# Substitutions in an antibody against a Paenibacillus Knr4/Smi1-like protein

The target is a Knr4/Smi1-like domain-containing protein from Paenibacillus: MSNMQIENIQKYYGIVFPHEYLEFQREAGGKAFDVIEYGDVIDWEIRFSILDDQFIENNINMVDDVNPDPRRIIPFAWSVSSGNNYFLDYRKNSESPAVLVMDHEEAMVREDAESESETPEQAQQLLEENVREIAANFNAFIACLKARSSNPVE

The starting antibody Fv, numbered sequentially along each chain (H: marks heavy, L: marks light, and target residues have no prefix): VH: QVQLVQSGAEVKKPGSSVKVSCKASGGSFKFLIIHWVRQAPGQGLEWMGEIVIILDDADYNQRFKGRVTITADESTSTAYMELSSLRSEDTAVYYCARFSSSYDDDYRHIWGQGTLVTVSS VL: DIVMTQTPLSLSVTPGQPASISCRSSQSLLYHIYITLLHWYLQKPGQSPQLLIYEASNRASGVPDRFSGSGSGTDFTLKISRVEAEDVGVYYCMQQLDLPLTFGQGTKLEIK

Here is the predicted structure of the unmutated complex.
């Protein structure tokens, strides 16, 4: 059990990961899932991020320039098929973060949002358009998952 | 810390069914993914299927073509594998297993002790 | 299905000598940027399989440092720097990337 790595991540961001996320991730972190919204598959082959000593650096290099609040909106999963990223958003409820989704390929980078804006508030509003809420908390997000089948015949 | 304890050996006749139990302890059962793997005498390991318990979502190796059913009972922390329409070539040791994710630094893949199922007339 | 091919299927080694076992997958086992979902097991006579190497190159807890794993993509190797009597058994590689999970055929290691 890598308690030290998880503790270091939590200290860096000033957050506590949801218990349900850590339990589910421990068992399901190597498995792929599809995402279901309103009965439809909206995303494919999502996999959970690895909570190791590369986690913070990977976030900095891969998503922070499109993330509206990199210290409070924390990546936890992504799809190699779609390029989408999934986040825990601690801004409104630090004990029960919401789940956001981002289409990374269409996301506006911070530098562009700033150059197109006259105020920091306008730039932030543009960055907020990079994400949408898909679930109220991690438990609700689990209910949106379907395990990928070894037999994909419809 | 997770431990898997299986039910005892069984002798079955062709055409019948067997249901092997796998009781888990030392963890939060509803978050487990329990796999079933069998090994015929002198043969290799063959994955039969899995259940993602919290989703109640089982998936099976096509090789068994609907003869296998994997279930879980949260109230007893027990997973089950049922194999129907038994034939002599189903004689094997049946294992339940938990395969650790990359998140778990111990990375222990936990196997039950195995259950010998003998199919003979 | 991802096909796992082990070579050799049988290996007879003089105690103290090295051994090397190859495992090839029919497709890349790379999960994420740097994680490869390939594991090695040893099944000693009469026992359940036990994990030796996880994610291609990491030794499981309690595994002696004479065991090492390497490889990426589709080609993987388990090495034993000095074979000991306790190392006898059947070695399996397994992929955990996609269902159905699949094993190599096994490599039986014996002492000469």
């Amino acid at each position: 059990m890598s308690n030290m790595q998880i503790e270091n991540i939590q200290k860096y961001y000033g957050i506590v990961f949801p218990h349900e996320y850590l339990e589910f991730q421990r068992e399901a972190g190597g498995k792929a899932f599809d995402v279901i919204e309103y009965g439809d598959v909206i995303d494919w082959e999502i996999r959970f991020s690895i909570l190791d000593d590369q986690f913070i650096e990977n976030n900095i290099n891969m998503v922070d320039d499109v993330n509206p609040d990199p210290r409070r909106i924390i990546p936890f999963a992504w799809s190699v098929s779609s390029g989408n990223n999934y986040f825990l958003d601690y801004r409104k409820n630090s004990e029960s973060p919401a789940v956001l989704v981002m289409d990374h390929e269409e996301a506006m980078v911070r530098e562009d949002a700033e150059s197109e804006s006259e105020t920091p508030e306008q730039a932030q509003q543009l960055l907020e358009e990079n994400v949408r809420e898909i679930a109220a908390n991690f438990n609700a997000f689990i209910a949106c998952l379907k395990a990928r089948s070894s037999n994909p015949v419809e | 810390q997770v431990q898997l304890v299986q039910s005892g050996a069984e002798v079955k006749k062709p055409g019948s069914s067997v249901k092997v139990s796998c009781k888990a302890s030392g963890g939060s059962f509803k978050f487990l993914i329990i796999h079933w793997v069998r090994q015929a005498p002198g043969q290799g390991l063959e994955w039969m299927g899995e259940i993602v318990i919290i989703l109640d979502d089982a998936d099976y190796n096509q090789r068994f073509k609907g003869r296998v059913t994997i279930t879980a009972d949260e109230s007893t922390s027990t997973a089950y594998m049922e194999l129907s329409s038994l034939r002599s070539e189903d004689t094997a040791v049946y294992y339940c297993a938990r395969f650790s994710s990359s998140y778990d630094d111990d990375y222990r893949h936990i196997w039950g002790q195995g259950t010998l199922v003998t199919v003979s007339s | 299905d991802i096909v796992m091919t082990q070579t050799p299927l049988s290996l007879s080694v003089t105690p103290g000598q090295p051994a090397s076992i190859s495992c090839r997958s029919s497709q890349s086992l790379l999960y994420h940027i740097y994680i490869t979902l390939l594991h090695w097991y040893l099944q000693k006579p009469g026992q359940s399989p036990q994990l030796l190497i996880y994610e291609a190159s990491n030794r499981a807890s309690g595994v002696p440092d004479r065991f090492s794993g390497s490889g990426s993509g589709t080609d993987f190797t388990l090495k034993i720097s000095r074979v000991e009597a306790e190392d006898v058994g059947v070695y399996y590689c397994m992929q955990q990337l996609d269902l159905p999970l699949t094993f190599g055929q096994g490599t039986k290691l014996e002492i000469k």

Every structure and binding outcome here comes from prediction, and none has been measured.

## Round 1: Glycine in place of H:Phe31

Problem: Glycine in place of H:Phe31 would impair recognition of the target. True?

Solution: True, predicted recognition is severely impaired. In CDR-H1, the first heavy-chain binding loop, the phenylalanine ring lies against Glu20, Glu23 and Phe24 on a target helix. Glycine has no side chain to cover that surface and may also loosen the loop, though the variant cannot be placed reliably enough to tell. The starting design remains the running best.

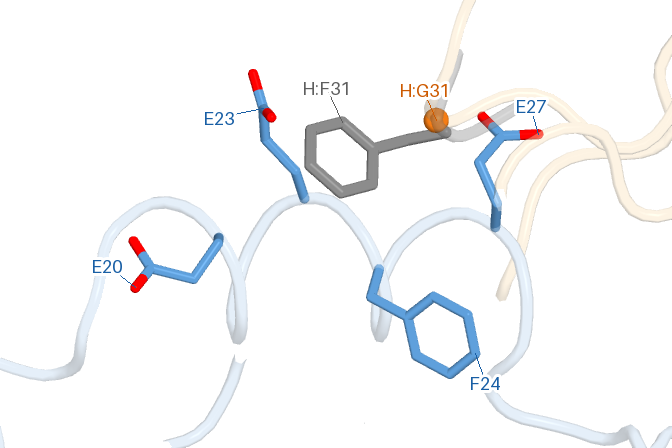
Glycine in place of H:Phe31 near Glu20, Glu23 and Phe24, with the old residue gray, the new one orange and target residues blue. Dashes in these pictures mark polar contacts in a single prediction; the discussion ignores those that don't recur across predictions.

## Round 2: Serine in place of H:Phe31

Problem: Is the variant with serine in place of H:Phe31 worse at binding than the running best?

Solution: Yes, it is predicted to be far worse. Again, no trustworthy bound arrangement emerges. Serine is less flexible than glycine, so their shared failure points toward the missing ring and the broad nonpolar face it offers the helix. H:Phe31 stays.

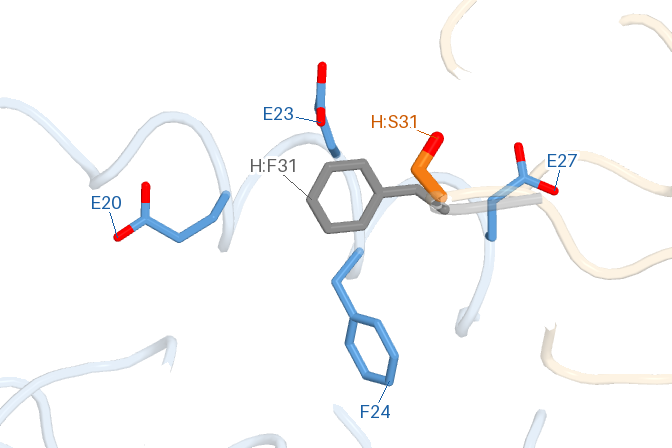
Serine in place of H:Phe31, beside Glu20, Glu23, Phe24 and Glu27.

## Round 3: Isoleucine in place of H:Asp57

Problem: Does isoleucine in place of H:Asp57 enhance binding to the target?

Solution: No, it sharply reduces predicted binding. This CDR-H2 aspartate forms a salt bridge with Lys146 and a hydrogen bond to the backbone of Ala147, both on a target strand. Isoleucine's hydrocarbon side chain can do neither, which probably explains the loss, although the variant's position on the target is uncertain. The substitution is dropped.

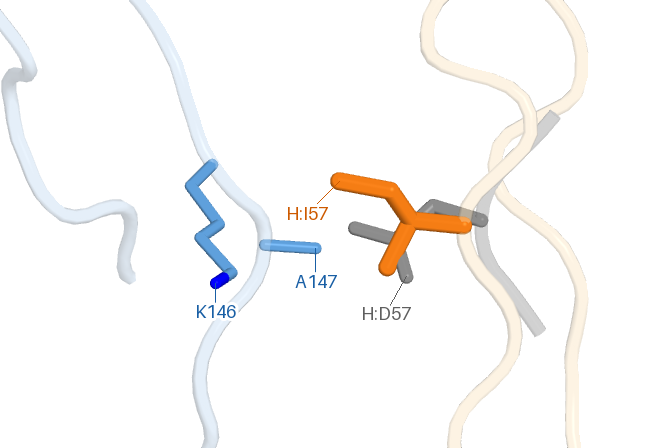
Isoleucine in place of H:Asp57, with Lys146 and Ala147.

## Round 4: Histidine in place of L:Ile35

Problem: I'm curious: does histidine in place of L:Ile35 leave the target bound more firmly than the running best does?

Solution: Yes, more firmly, according to the prediction. The CDR-L1 isoleucine rests against Ile50 in a target loop. Histidine preserves that contact and adds a hydrogen bond to Asp52. A ring with polar nitrogens seems well suited to a spot where a greasy residue and an acid sit close together. This variant becomes the running best.

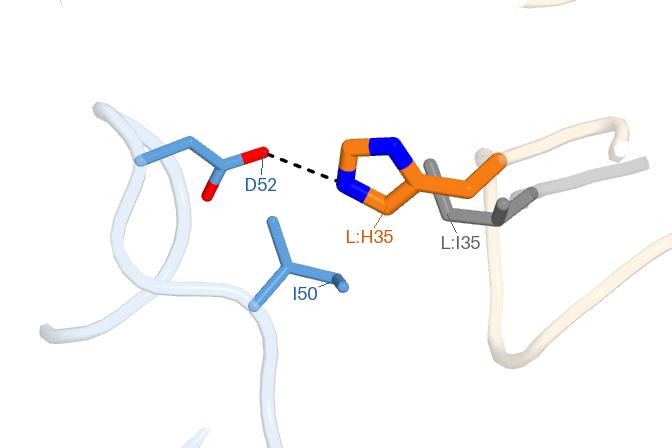
Histidine in place of L:Ile35, with Ile50 and Asp52.

## Round 5: Glutamate in place of H:Asp57

Problem: Glutamate in place of H:Asp57 would impair recognition of the target. True?

Solution: Not true; recognition is predicted to improve. Glutamate retains the Lys146 salt bridge and the Ala147 contacts, and its longer side chain also lies against Lys146. Elsewhere, H:Ser102 takes over from H:Ser101 and H:Asp104 in nestling against Arg26. Read alongside the isoleucine result, this suggests that the position favors an acid and benefits from extra reach. H:Glu57 is carried forward.

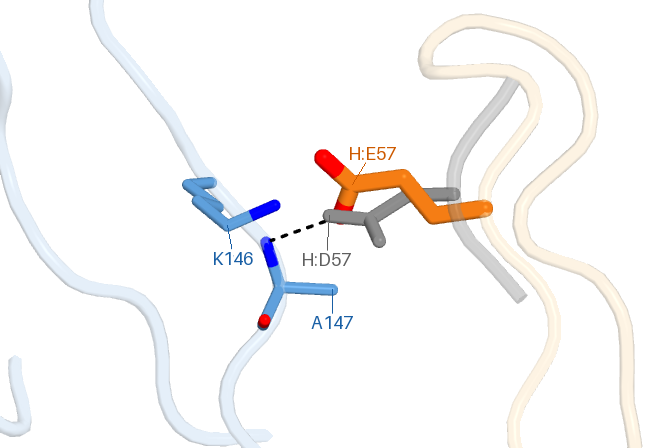
Glutamate in place of H:Asp57, beside Lys146 and Ala147.

## Round 6: Tyrosine in place of H:Ser102

Problem: Is the variant with tyrosine in place of H:Ser102 worse at binding than the running best?

Solution: Yes, its computed binding is worse. In CDR-H3, serine sits against Arg26. Tyrosine instead touches Gly29, Gly30 and Ile50, and the residue hydrogen-bonds to the backbones of Met1 and Gly30. However, the antibody shifts on the target, and L:Tyr31 loses its Ile50 contact and its bond to the Phe48 backbone. Accommodating the ring may cost more than its contacts return. Serine stays.

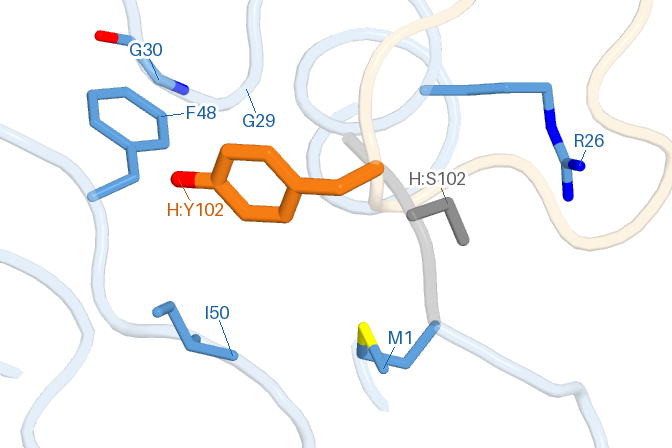
Tyrosine in place of H:Ser102, among Met1, Arg26, Gly29, Gly30, Phe48 and Ile50.

## Round 7: Leucine in place of H:Ile33

Problem: Does leucine in place of H:Ile33 enhance binding to the target?

Solution: No, it reduces modelled binding. This CDR-H1 residue trades contact with Glu27 for contact with Ala28, and the CDR-H3 contacts around Arg26 rearrange. The side chains are equal in size but branch differently, so shape may matter here, though the contacts offer no clear explanation. Isoleucine is retained.

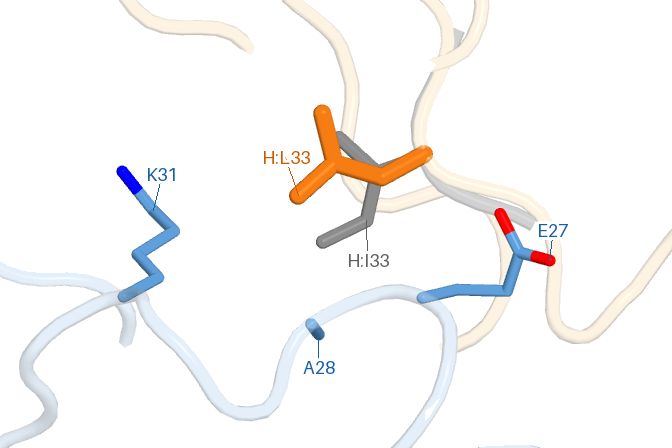
Leucine in place of H:Ile33, near Glu27, Ala28 and Lys31.

## Round 8: Phenylalanine in place of L:Leu37

Problem: Would phenylalanine in place of L:Leu37 leave the target bound more firmly?

Solution: No, about as firmly, by prediction. Leucine in CDR-L1 only grazes Gly30 and Ile50, whereas phenylalanine settles against both. Meanwhile, L:His35 loses its bond to Asp52, L:Tyr34 loses contact with Gln54, and L:Asp98 comes near the similarly charged Glu45. The gains and losses plausibly cancel, and the running best is unchanged.

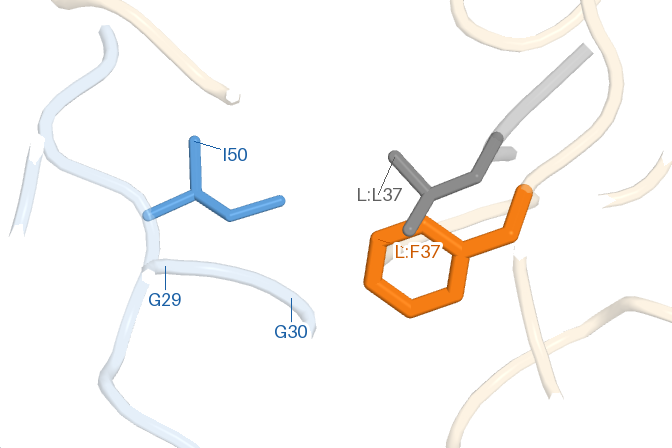
Phenylalanine in place of L:Leu37, with Gly29, Gly30 and Ile50.

## Round 9: Alanine in place of L:Tyr34

Problem: Alanine in place of L:Tyr34 would impair recognition of the target. True?

Solution: True, recognition is expected to suffer. The CDR-L1 tyrosine leans on Gln54 and Asn58 in a target helix, while alanine makes no consistent contact. A methyl group is probably too short to span the gap. The backbone of L:Leu97 also loses a hydrogen bond to Arg47. Tyrosine stays.

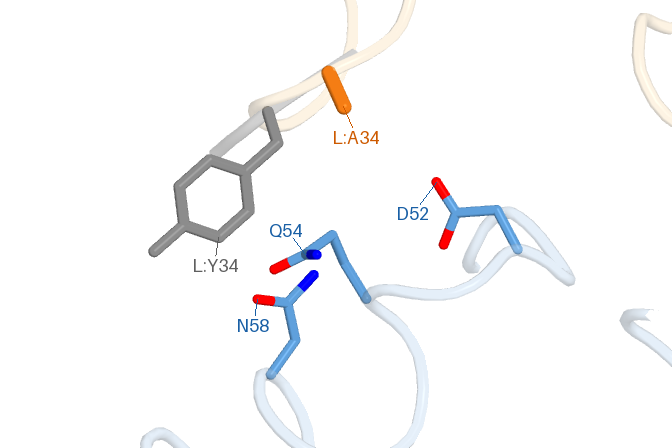
Alanine in place of L:Tyr34, near Asp52, Gln54 and Asn58.

## Round 10: Aspartate in place of L:His32

Problem: Is the variant with aspartate in place of L:His32 worse at binding than the running best?

Solution: No, it is predicted to be better. Both residues touch Trp78 on a target strand, so the direct contact does not explain why. The benefit may come from the rest of CDR-L1: L:Tyr31 gains hydrogen bonds with Gly29 and Arg47, and L:Leu37 meets Gly30. These apparently outweigh losses that include the salt bridge between L:Asp98 and Arg47. L:Asp32 joins the running best.

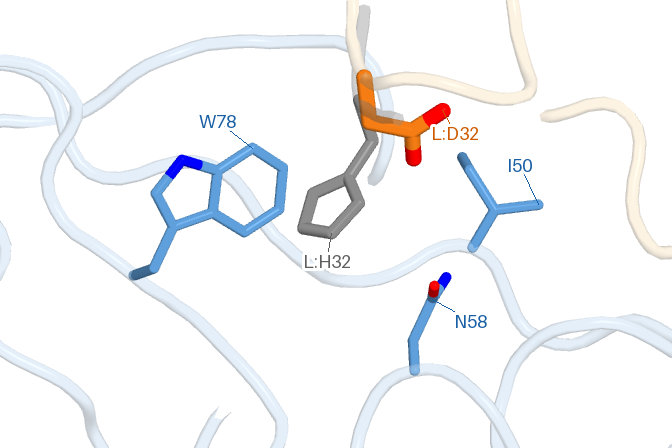
Aspartate in place of L:His32, with Ile50, Asn58 and Trp78.

## Round 11: Asparagine in place of L:Leu99

Problem: Does asparagine in place of L:Leu99 enhance binding to the target?

Solution: No, predicted binding is essentially unaltered. Either side chain at this CDR-L3 position touches Ser150 in a loop near the target's C-terminus. The contact appears indifferent to polarity, at least between residues of similar size. Leucine is kept.

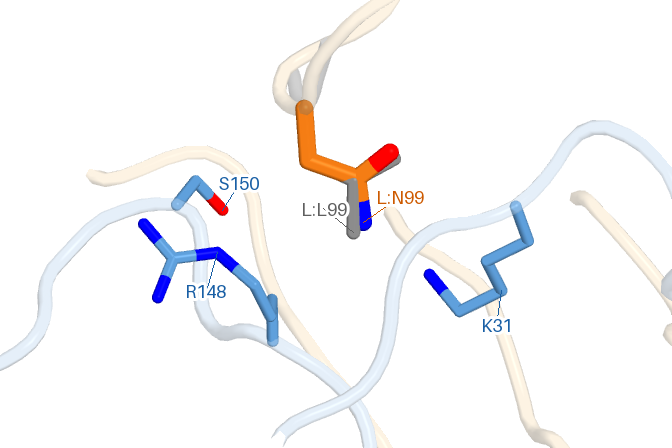
Asparagine in place of L:Leu99, near Lys31, Arg148 and Ser150.

## Round 12: Threonine in place of L:Leu37

Problem: I wonder, does threonine in place of L:Leu37 hold the target more firmly than the running best does?

Solution: No, the modelled hold is about as firm. The smaller threonine gives up leucine's contact with Gly30, while H:Tyr107 picks up one with Arg26. With both a larger and a smaller residue tolerated, position L:37 seems to contribute little. The running best keeps leucine.

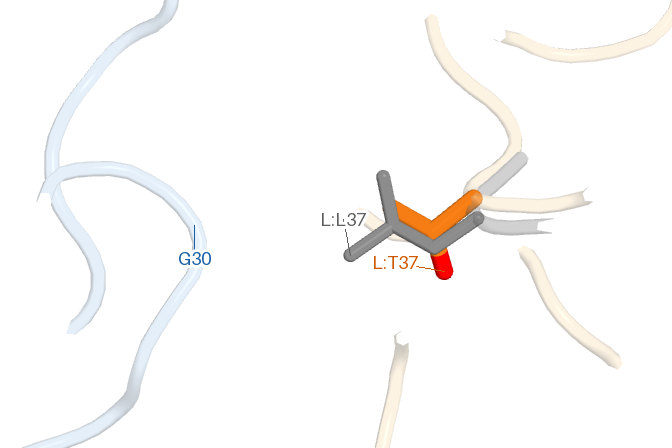
Threonine in place of L:Leu37, shown with Gly30.

## Round 13: Phenylalanine in place of L:Asp32

Problem: Phenylalanine in place of L:Asp32 would impair recognition of the target. True?

Solution: True, and the predicted impairment is large. The ring keeps the Trp78 contact and also reaches Asn58 and Met62, with further contacts appearing elsewhere. Yet the L:Tyr31 backbone bond to Arg47 and the L:Leu37 contact with Gly30, which arrived with aspartate, disappear. A bulky nonpolar group may disturb how the loop sits, but the contacts alone do not account for so steep a fall. Aspartate stays.

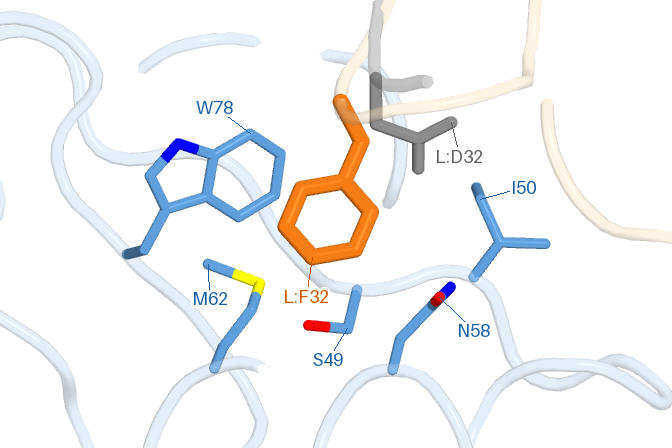
Phenylalanine in place of L:Asp32, among Ile50, Asn58, Met62 and Trp78.

## Round 14: Threonine in place of L:Tyr34

Problem: Is the variant with threonine in place of L:Tyr34 worse at binding than the running best?

Solution: No, it is predicted to be roughly equivalent. In the running best, tyrosine now touches only Gln54, and threonine does the same. Alanine lost that contact and fared worse in an earlier background, so reaching Gln54 may matter more than having an aromatic ring. Threonine is not carried forward.

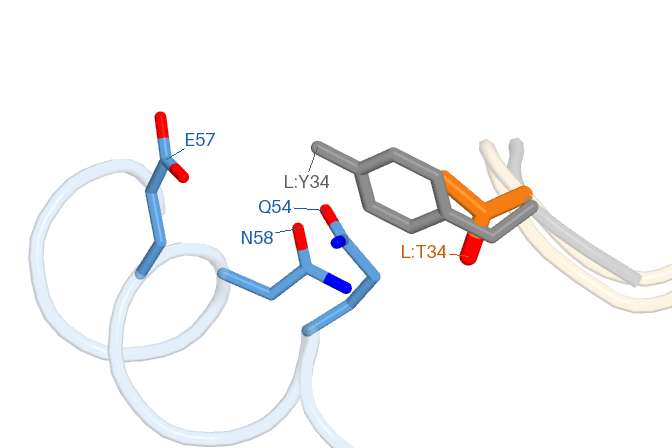
Threonine in place of L:Tyr34, beside Gln54, Glu57 and Asn58.

## Round 15: Threonine in place of H:Ser101

Problem: Does threonine in place of H:Ser101 enhance binding to the target?

Solution: No, computed binding is about the same. The CDR-H3 serine shares a backbone-to-backbone hydrogen bond with Arg26. Threonine instead touches Gly29 and bonds to the Gly30 backbone, while H:Ser100 meets Arg26 and H:Ile33 regains Glu27. It looks like an even exchange, and serine remains.

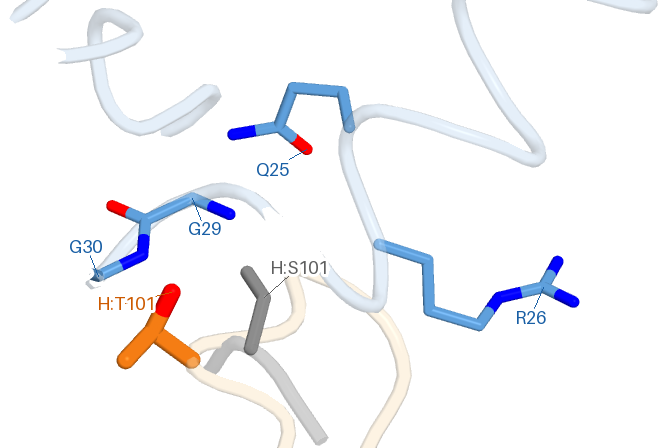
Threonine in place of H:Ser101, with Gln25, Arg26, Gly29 and Gly30.

## The best design of the series

The overall best carries L:His35, H:Glu57 and L:Asp32, and is predicted to bind far better than the starting design, with a confidently modelled interface.

Its sequence is: VH: QVQLVQSGAEVKKPGSSVKVSCKASGGSFKFLIIHWVRQAPGQGLEWMGEIVIILDEADYNQRFKGRVTITADESTSTAYMELSSLRSEDTAVYYCARFSSSYDDDYRHIWGQGTLVTVSS VL: DIVMTQTPLSLSVTPGQPASISCRSSQSLLYDIYHTLLHWYLQKPGQSPQLLIYEASNRASGVPDRFSGSGSGTDFTLKISRVEAEDVGVYYCMQQLDLPLTFGQGTKLEIK

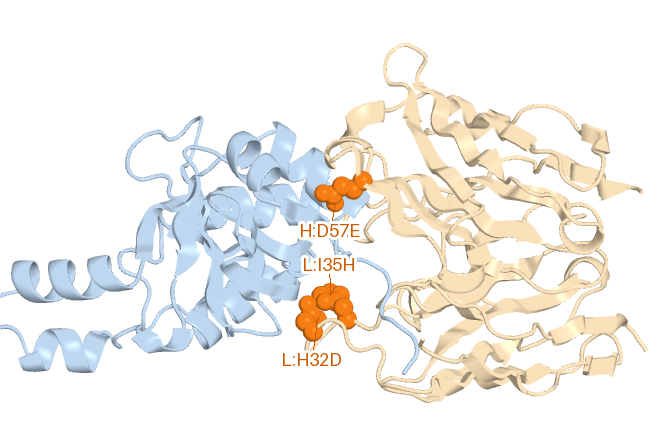
The whole complex, with the target pale blue, the antibody pale orange and the side chains that differ from the start as orange spheres.

## What this target wants from a binder

On the heavy chain, the predictions favor a broad ring at H:31, covering the helix at Glu20, Glu23 and Phe24. They also favor an acid at H:57, preferably glutamate, beside Lys146 and the Ala147 backbone. Salt bridges from H:Glu50 to Lys31 and H:Arg98 to Glu27 appear in the modelled interface, though their importance is untested.

On the light chain, CDR-L1 supplies most of the contact, centered on L:Tyr31. The preferred neighbors are aspartate at L:32 against Trp78, histidine at L:35 spanning Ile50 and Asp52, and enough side chain at L:34 to reach Gln54. Positions L:37, L:99 and H:101 tolerate the alternatives tried.

The predictions argue against tiny residues at H:31 or L:34, a hydrocarbon side chain at H:57, leucine at H:33, tyrosine at H:102 and phenylalanine at L:32. Those last two touch more of the target yet weaken predicted binding, so judge added bulk by its effect on the whole interface.